# Substitutions in a minibinder against a bacterial DUF7000 domain-containing protein

The target is a bacterial DUF7000 domain-containing protein, possibly a single domain of it, and the binder is a helical miniprotein of 91 residues. Every structure and binding outcome here is computed, and none is measured.

Target sequence: MKTLNEQIESYTQQLRRGEIQIAYKGILAFMGKLRAAFIKKYPHYDVSNIYPGYLDMSYFSLSTKSLKDQGLKIAIVYLHEKGSFEGWLSARNRDIARNYKLVLNNLSDEINIFHDQDNQDAIMECILIDTPDFEDQAQLINVIDQRVEKFVAAIINH

Starting design: SRRIEPLEDVLFILQQAAIARNDQGVEEDEAGFYIRVKLGKLAARNPDIPDLEEIRDEAHRLMDAGKSVAEVVRELSPATERRLAEARRAA

The binder lays helix 2 across the target's strands. There its F33 and V37 meet a largely hydrophobic patch made of the target's M57, Y59, A75, W88 and S90, while its E30, Y34 and K38 make polar contacts nearby. On one side, helix 1 and the following loop rest against the target's S48, N49, Y51 and Y54. On the other, helices 2 and 3 reach the target's loop around D118 to D121, and helix 3 also meets R94.

Each variant is made from the best design so far and compared with it.

## D23H

Problem: What happens when the binder's D23, in helix 1, becomes histidine?

Solution: D23H is predicted to be beneficial, and it is carried forward. Neither side chain keeps a steady contact with the target, so the interface does not explain the gain. Removing a negative charge may act indirectly, perhaps within the binder itself.

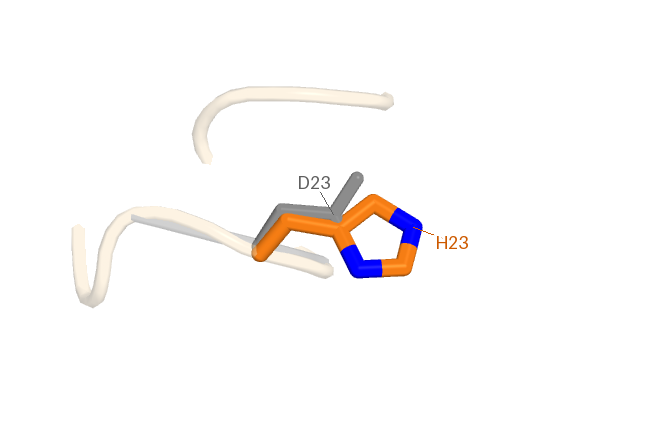
D23H, with no target residue near enough to draw; close-ups show the old side chain in gray, the new one in orange and target residues in blue. Here and below, any dashes link polar atoms that lie close in one sampled model; some don't hold up in repeat predictions, and the text doesn't count them.

## F33S

Problem: How does the binder fare with serine replacing F33 in helix 2?

Solution: F33S is predicted to bind far worse. The phenylalanine ring lies against the target's Y59, A75, W88, S90 and D121, whereas the serine variant cannot be placed with confidence. A small polar side chain probably leaves this hydrophobic surface uncovered.

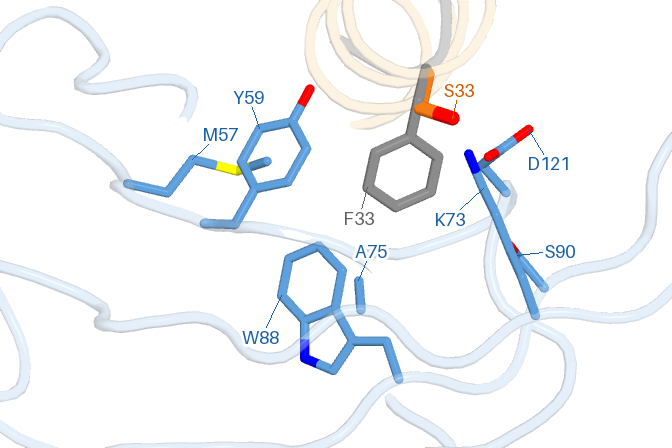
F33S laid onto the earlier design's pose, with target residues including Y59, A75, W88 and S90.

## Y34F

Problem: What follows from removing the hydroxyl of the binder's Y34, in helix 2?

Solution: Y34F is expected to reduce affinity. Tyrosine rests against the target's Y51 and hydrogen-bonds to D56, with a backbone hydrogen bond to Y59 as well. With phenylalanine, the binding arrangement becomes uncertain. The ring remains, so the likely cost is the lost hydrogen bond to D56.

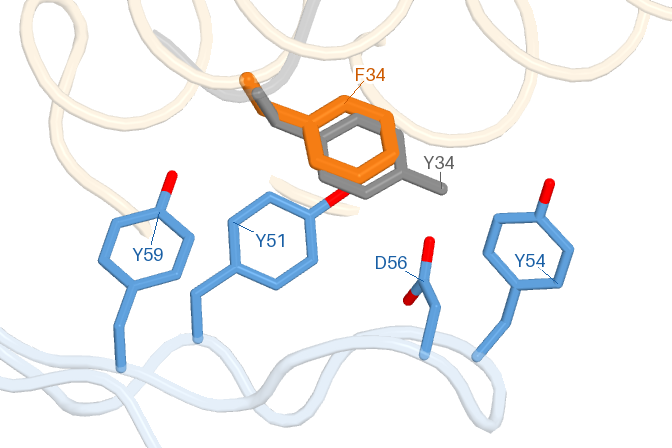
Y34F beside the target's Y51, Y54, D56 and Y59.

## E30R

Problem: What does reversing the charge of the binder's E30, in helix 2, do?

Solution: E30R is predicted to destabilize the complex greatly. Glutamate forms a salt bridge with the target's K73, hydrogen-bonds to S61 and contacts S48 and Y59. The arginine variant has no reliable placement, probably because a longer, positive side chain cannot fit this polar network and would repel K73.

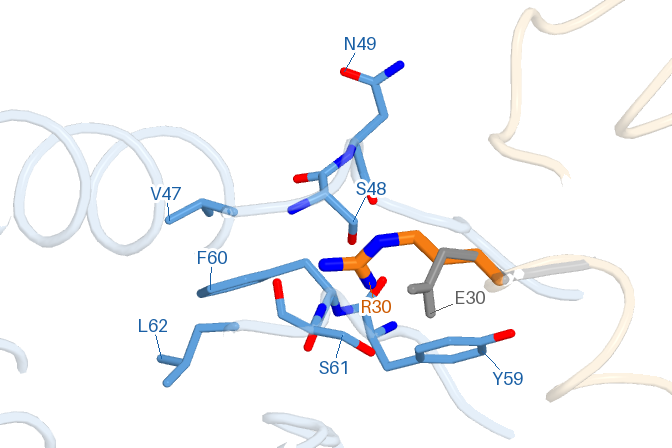
E30R laid onto the earlier design's pose, with target residues including S48, Y59 and S61.

## F33H

Problem: How does histidine compare with phenylalanine at binder position 33?

Solution: F33H is a much poorer predicted binder. As with serine, the modelling settles on no convincing complex. Histidine is aromatic but smaller and more polar than phenylalanine, which suggests that the patch around the target's Y59, A75 and W88 needs hydrophobic bulk as well as a flat shape.

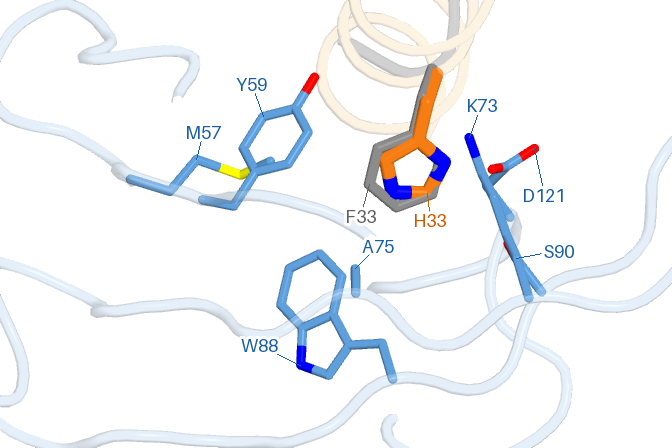
F33H laid onto the earlier design's pose, with target residues including Y59, A75, W88 and S90.

## V37I

Problem: What comes of enlarging the binder's V37, in helix 2, to isoleucine?

Solution: V37I is predicted to be neutral, so valine stays. Both side chains touch the target's M57, W88 and D121, although the neighbouring binder residue R36 loses its salt bridge to D121. The site seems to accept an extra carbon without rewarding it.

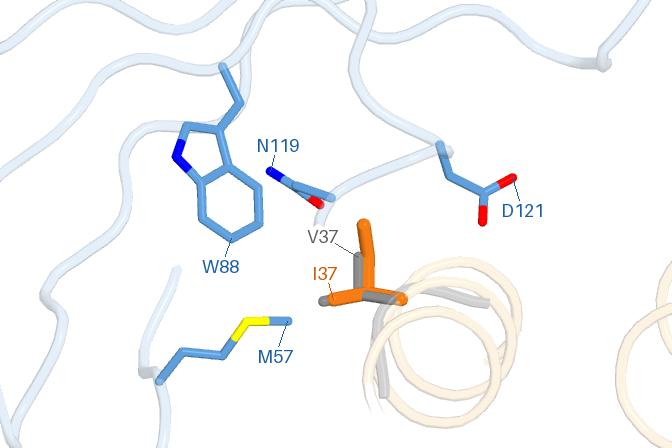
V37I beside the target's M57, W88, N119 and D121.

## G40Q

Problem: What if the binder's G40, in helix 2, gains a glutamine side chain?

Solution: G40Q is predicted to bind worse. Glycine only grazes the target's D118, and glutamine merely brushes D116, D118 and N119. Elsewhere, the binder's Y34 gains contact with M57, and its K41 reaches W88 and E125. However, its R56 loses the hydrogen bond to Q120 and its H60 leaves R94. The added bulk may shift the binder at the expense of helix 3.

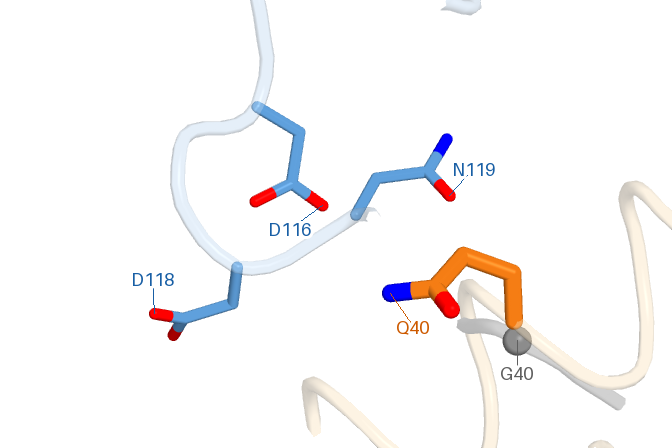
G40Q beside the target's D116, D118 and N119.

## Y34H

Problem: How does histidine perform in place of the binder's Y34?

Solution: The predicted effect of Y34H is neutral, and tyrosine is kept. Histidine preserves the hydrogen bond to the target's D56 and touches Y51, Y54, M57 and Y59. The binder's D29 gains a salt bridge to K73, while its F33 loses A75 and its V37 loses M57. Taken with Y34F, this suggests that position 34 needs a ring able to donate a hydrogen bond.

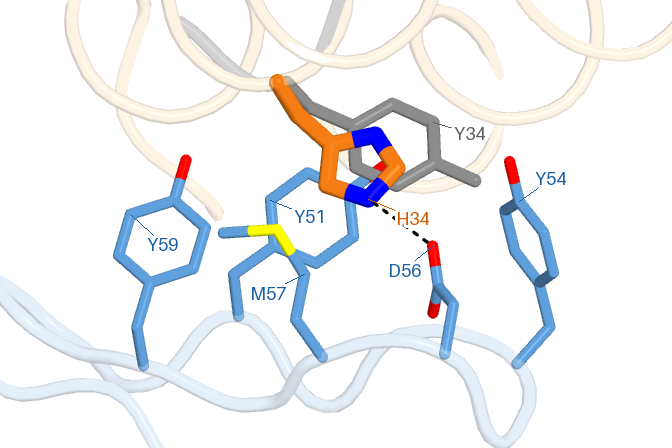
Y34H beside the target's Y51, Y54, D56, M57 and Y59.

## A17L

Problem: What is the effect of leucine at the binder's A17, in helix 1?

Solution: A17L is predicted to be strongly deleterious. Alanine makes only glancing contact with the target's Y51, and the leucine variant finds no dependable position on the target. A light contact need not mean spare room: leucine may crowd Y51 or disturb the binder's own helix packing.

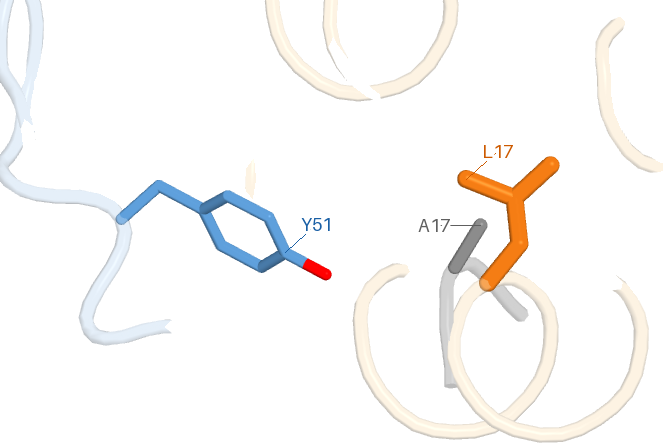
A17L beside the target's Y51.

## E27R

Problem: What happens when E27, in the binder's loop before helix 2, becomes arginine?

Solution: A large drop in affinity is expected for E27R. Glutamate lies along the target's S48 and N49, hydrogen-bonding to both the backbone and side chain of N49. With arginine, the modelled complex is uncertain. Its side chain donates hydrogen bonds where glutamate accepts them, so it probably cannot reproduce this pairing.

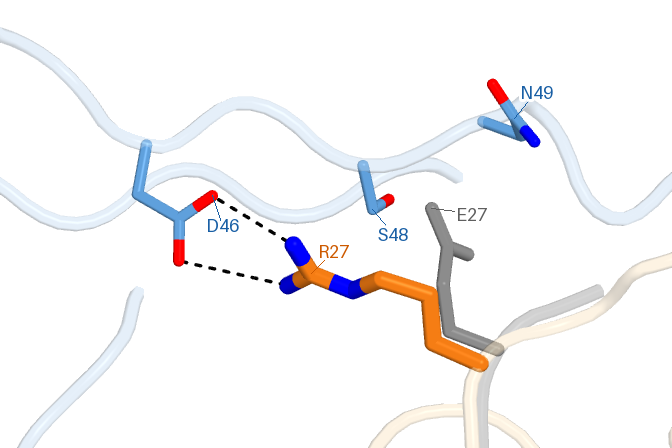
E27R beside the target's D46, S48 and N49.

## A18L

Problem: What is the effect of leucine at the binder's A18, in helix 1?

Solution: A18L is predicted to bind better and joins D23H in the best design so far. Neither alanine nor leucine has a lasting contact with the target, though the binder's F33 now also touches K73. Leucine may improve packing within the binder, but the contacts leave the cause open.

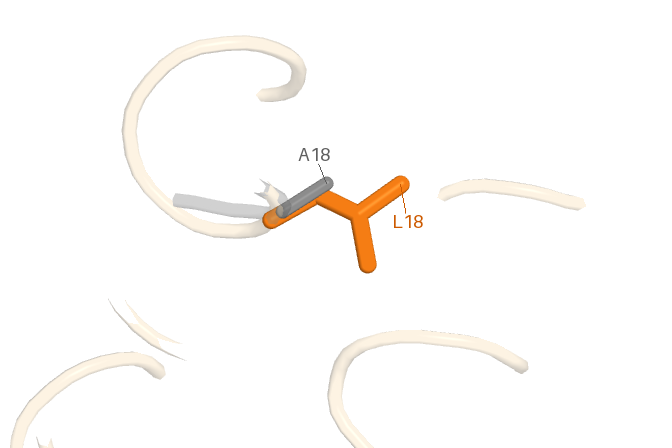
A18L, with no target residue near enough to draw.

## R36D

Problem: How does the design respond when its R36, in helix 2, becomes aspartate?

Solution: R36D is predicted to destabilize the complex severely. Arginine lies against the target's D121 and forms a salt bridge with it, while the aspartate variant cannot be confidently docked. The substitution both removes an attraction and puts like charges close together, and this variant alone cannot separate the two effects.

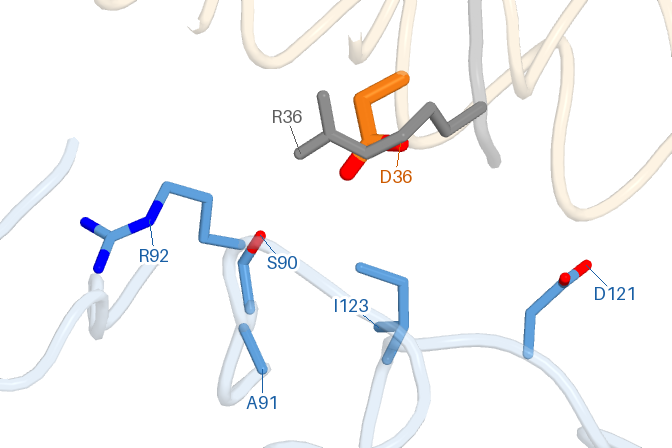
R36D with target residues including A91, R92 and D121.

## A31R

Problem: What does arginine do in place of the binder's A31, in helix 2?

Solution: A31R is a far poorer predicted binder. Alanine sits at the edge of contact with the target's Y51 and Y59, and arginine yields no trustworthy model of the complex. A long, charged side chain probably has too little room beside these rings.

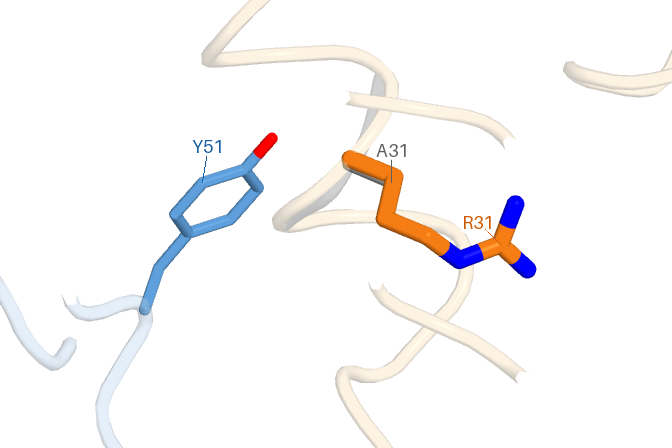
A31R beside the target's Y51.

## R36V

Problem: What if the binder's R36 becomes valine?

Solution: R36V is predicted to be neutral, so arginine remains. Valine still touches the target's D121 but cannot form a salt bridge. The binder's R56 takes up that pairing and leans against Q120, its G40 backbone hydrogen-bonds to Q120, and its F33 loses A75. The bridge from position 36 thus looks replaceable, which points to charge repulsion as the main trouble with R36D.

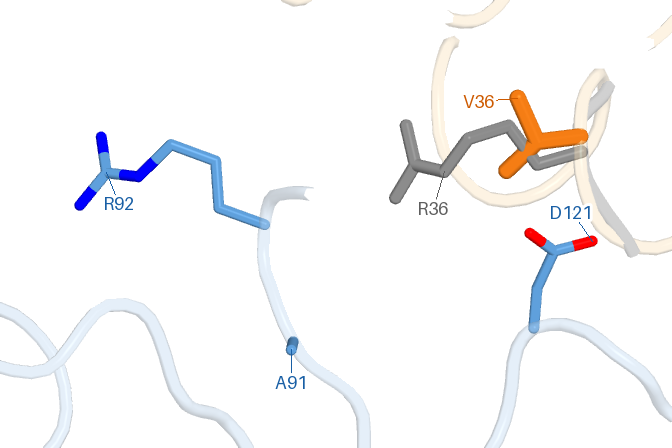
R36V beside the target's A91, R92 and D121.

## R56Y

Problem: How does tyrosine compare with arginine at binder position 56, in helix 3?

Solution: R56Y is expected to enhance affinity greatly, and it is kept alongside A18L/D23H. Arginine hydrogen-bonds to the target's Q120 but sits near the like charge of R94. Tyrosine rests against Q120 and hydrogen-bonds to D121, so it probably relieves repulsion while fitting the loop better.

The binder's G40 also gains a backbone hydrogen bond to Q120, and its R45 reaches D118. These gains appear to outweigh the contacts lost by its Q16 with Y51, F33 with W88 and R36 with D121.

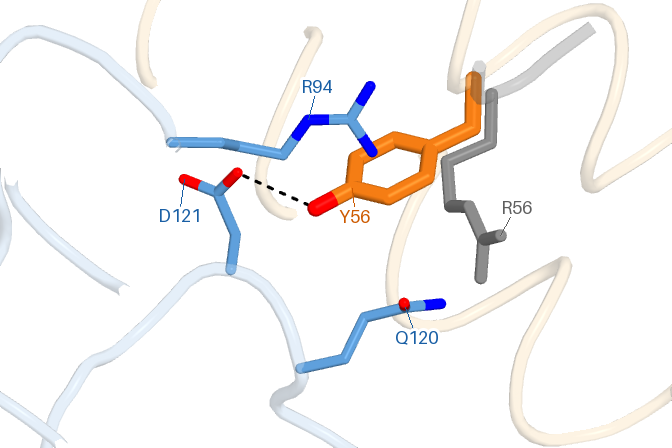
R56Y beside the target's R94, Q120 and D121.

## H60W

Problem: What comes of replacing the binder's H60, in helix 3, with tryptophan?

Solution: H60W is predicted to be deleterious. Histidine lies against the target's R94 and hydrogen-bonds to D121. Tryptophan touches N93 and R94 but gives up that bond, and the binder's Y56 loses its own bond to D121. New contacts from the binder's V37 to D121 and A44 to Q120 apparently do not compensate.

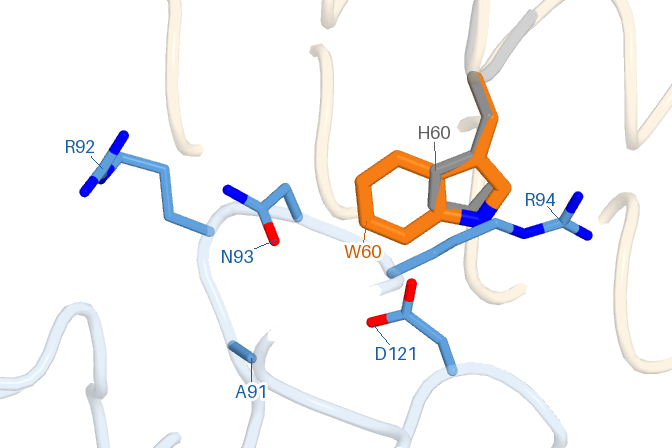
H60W with target residues including N93, R94 and D121.

## F33L

Problem: How does leucine perform at binder position 33?

Solution: F33L is predicted to bind worse. Phenylalanine here spans the target's Y59, K73, A75 and S90, while leucine reaches only Y59. The penalty is smaller than for serine or histidine, which suggests that hydrophobicity does part of the job and a broad ring does the rest.

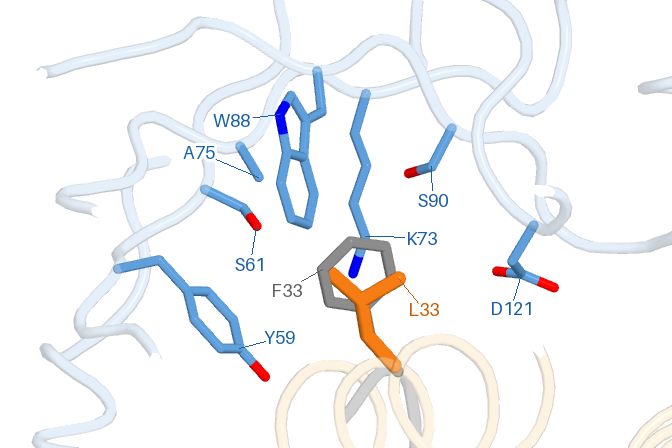
F33L with target residues including Y59, K73, A75 and S90.

## A44E

Problem: What happens when the binder's A44, in helix 2, becomes glutamate?

Solution: A44E is expected to reduce affinity sharply. Both side chains touch the target's D118, but glutamate brings a negative charge up against it. The binder's R45 also loses contact with D118, though its F33 regains W88. Repulsion from this acidic loop is the likely cause.

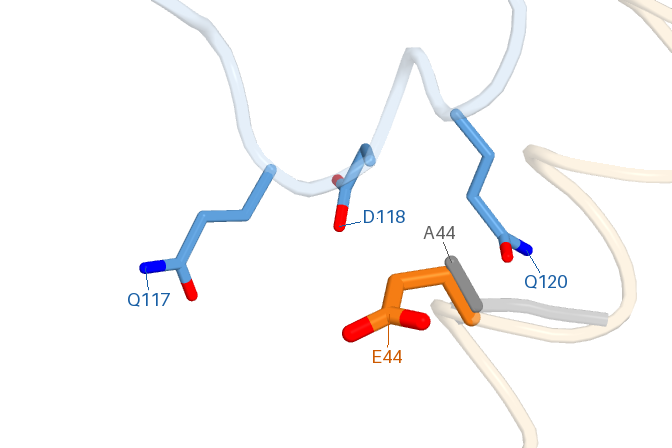
A44E beside the target's Q117, D118 and Q120.

## The final design

The best design overall carries A18L/D23H/R56Y. It is predicted to bind far better than the starting design, and its interface is modelled with confidence.

Final sequence: SRRIEPLEDVLFILQQALIARNHQGVEEDEAGFYIRVKLGKLAARNPDIPDLEEIYDEAHRLMDAGKSVAEVVRELSPATERRLAEARRAA

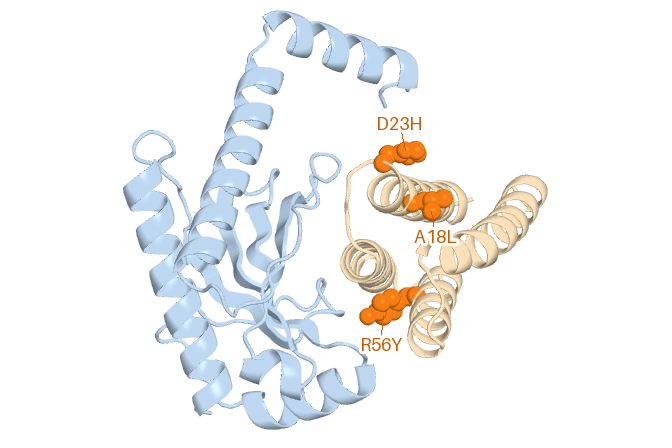
The whole final complex, with the target in pale blue, the binder in pale orange and the side chains that differ from the start as orange spheres.

## What this target wants from a binder

Helix 2 carries the centre of the interface. The predictions favor phenylalanine at binder position 33, valine or isoleucine at 37, and a hydrogen-bonding ring, tyrosine or histidine, at 34 facing the target's D56. They favor glutamate over arginine at 27 and 30, which engage the target's N49, S61 and K73.

In helix 3, the predictions favor tyrosine at 56 and histidine at 60, both hydrogen-bonding to the target's D121. Position 36 accepts arginine or valine. Away from the interface, leucine at 18 and histidine at 23 are preferred, for reasons the contacts do not reveal.

The predictions argue against negative charge at 36 or 44, beside the target's D121 and D118, and against bulk at 17, 31 and 40, where small residues seem to let the binder sit close.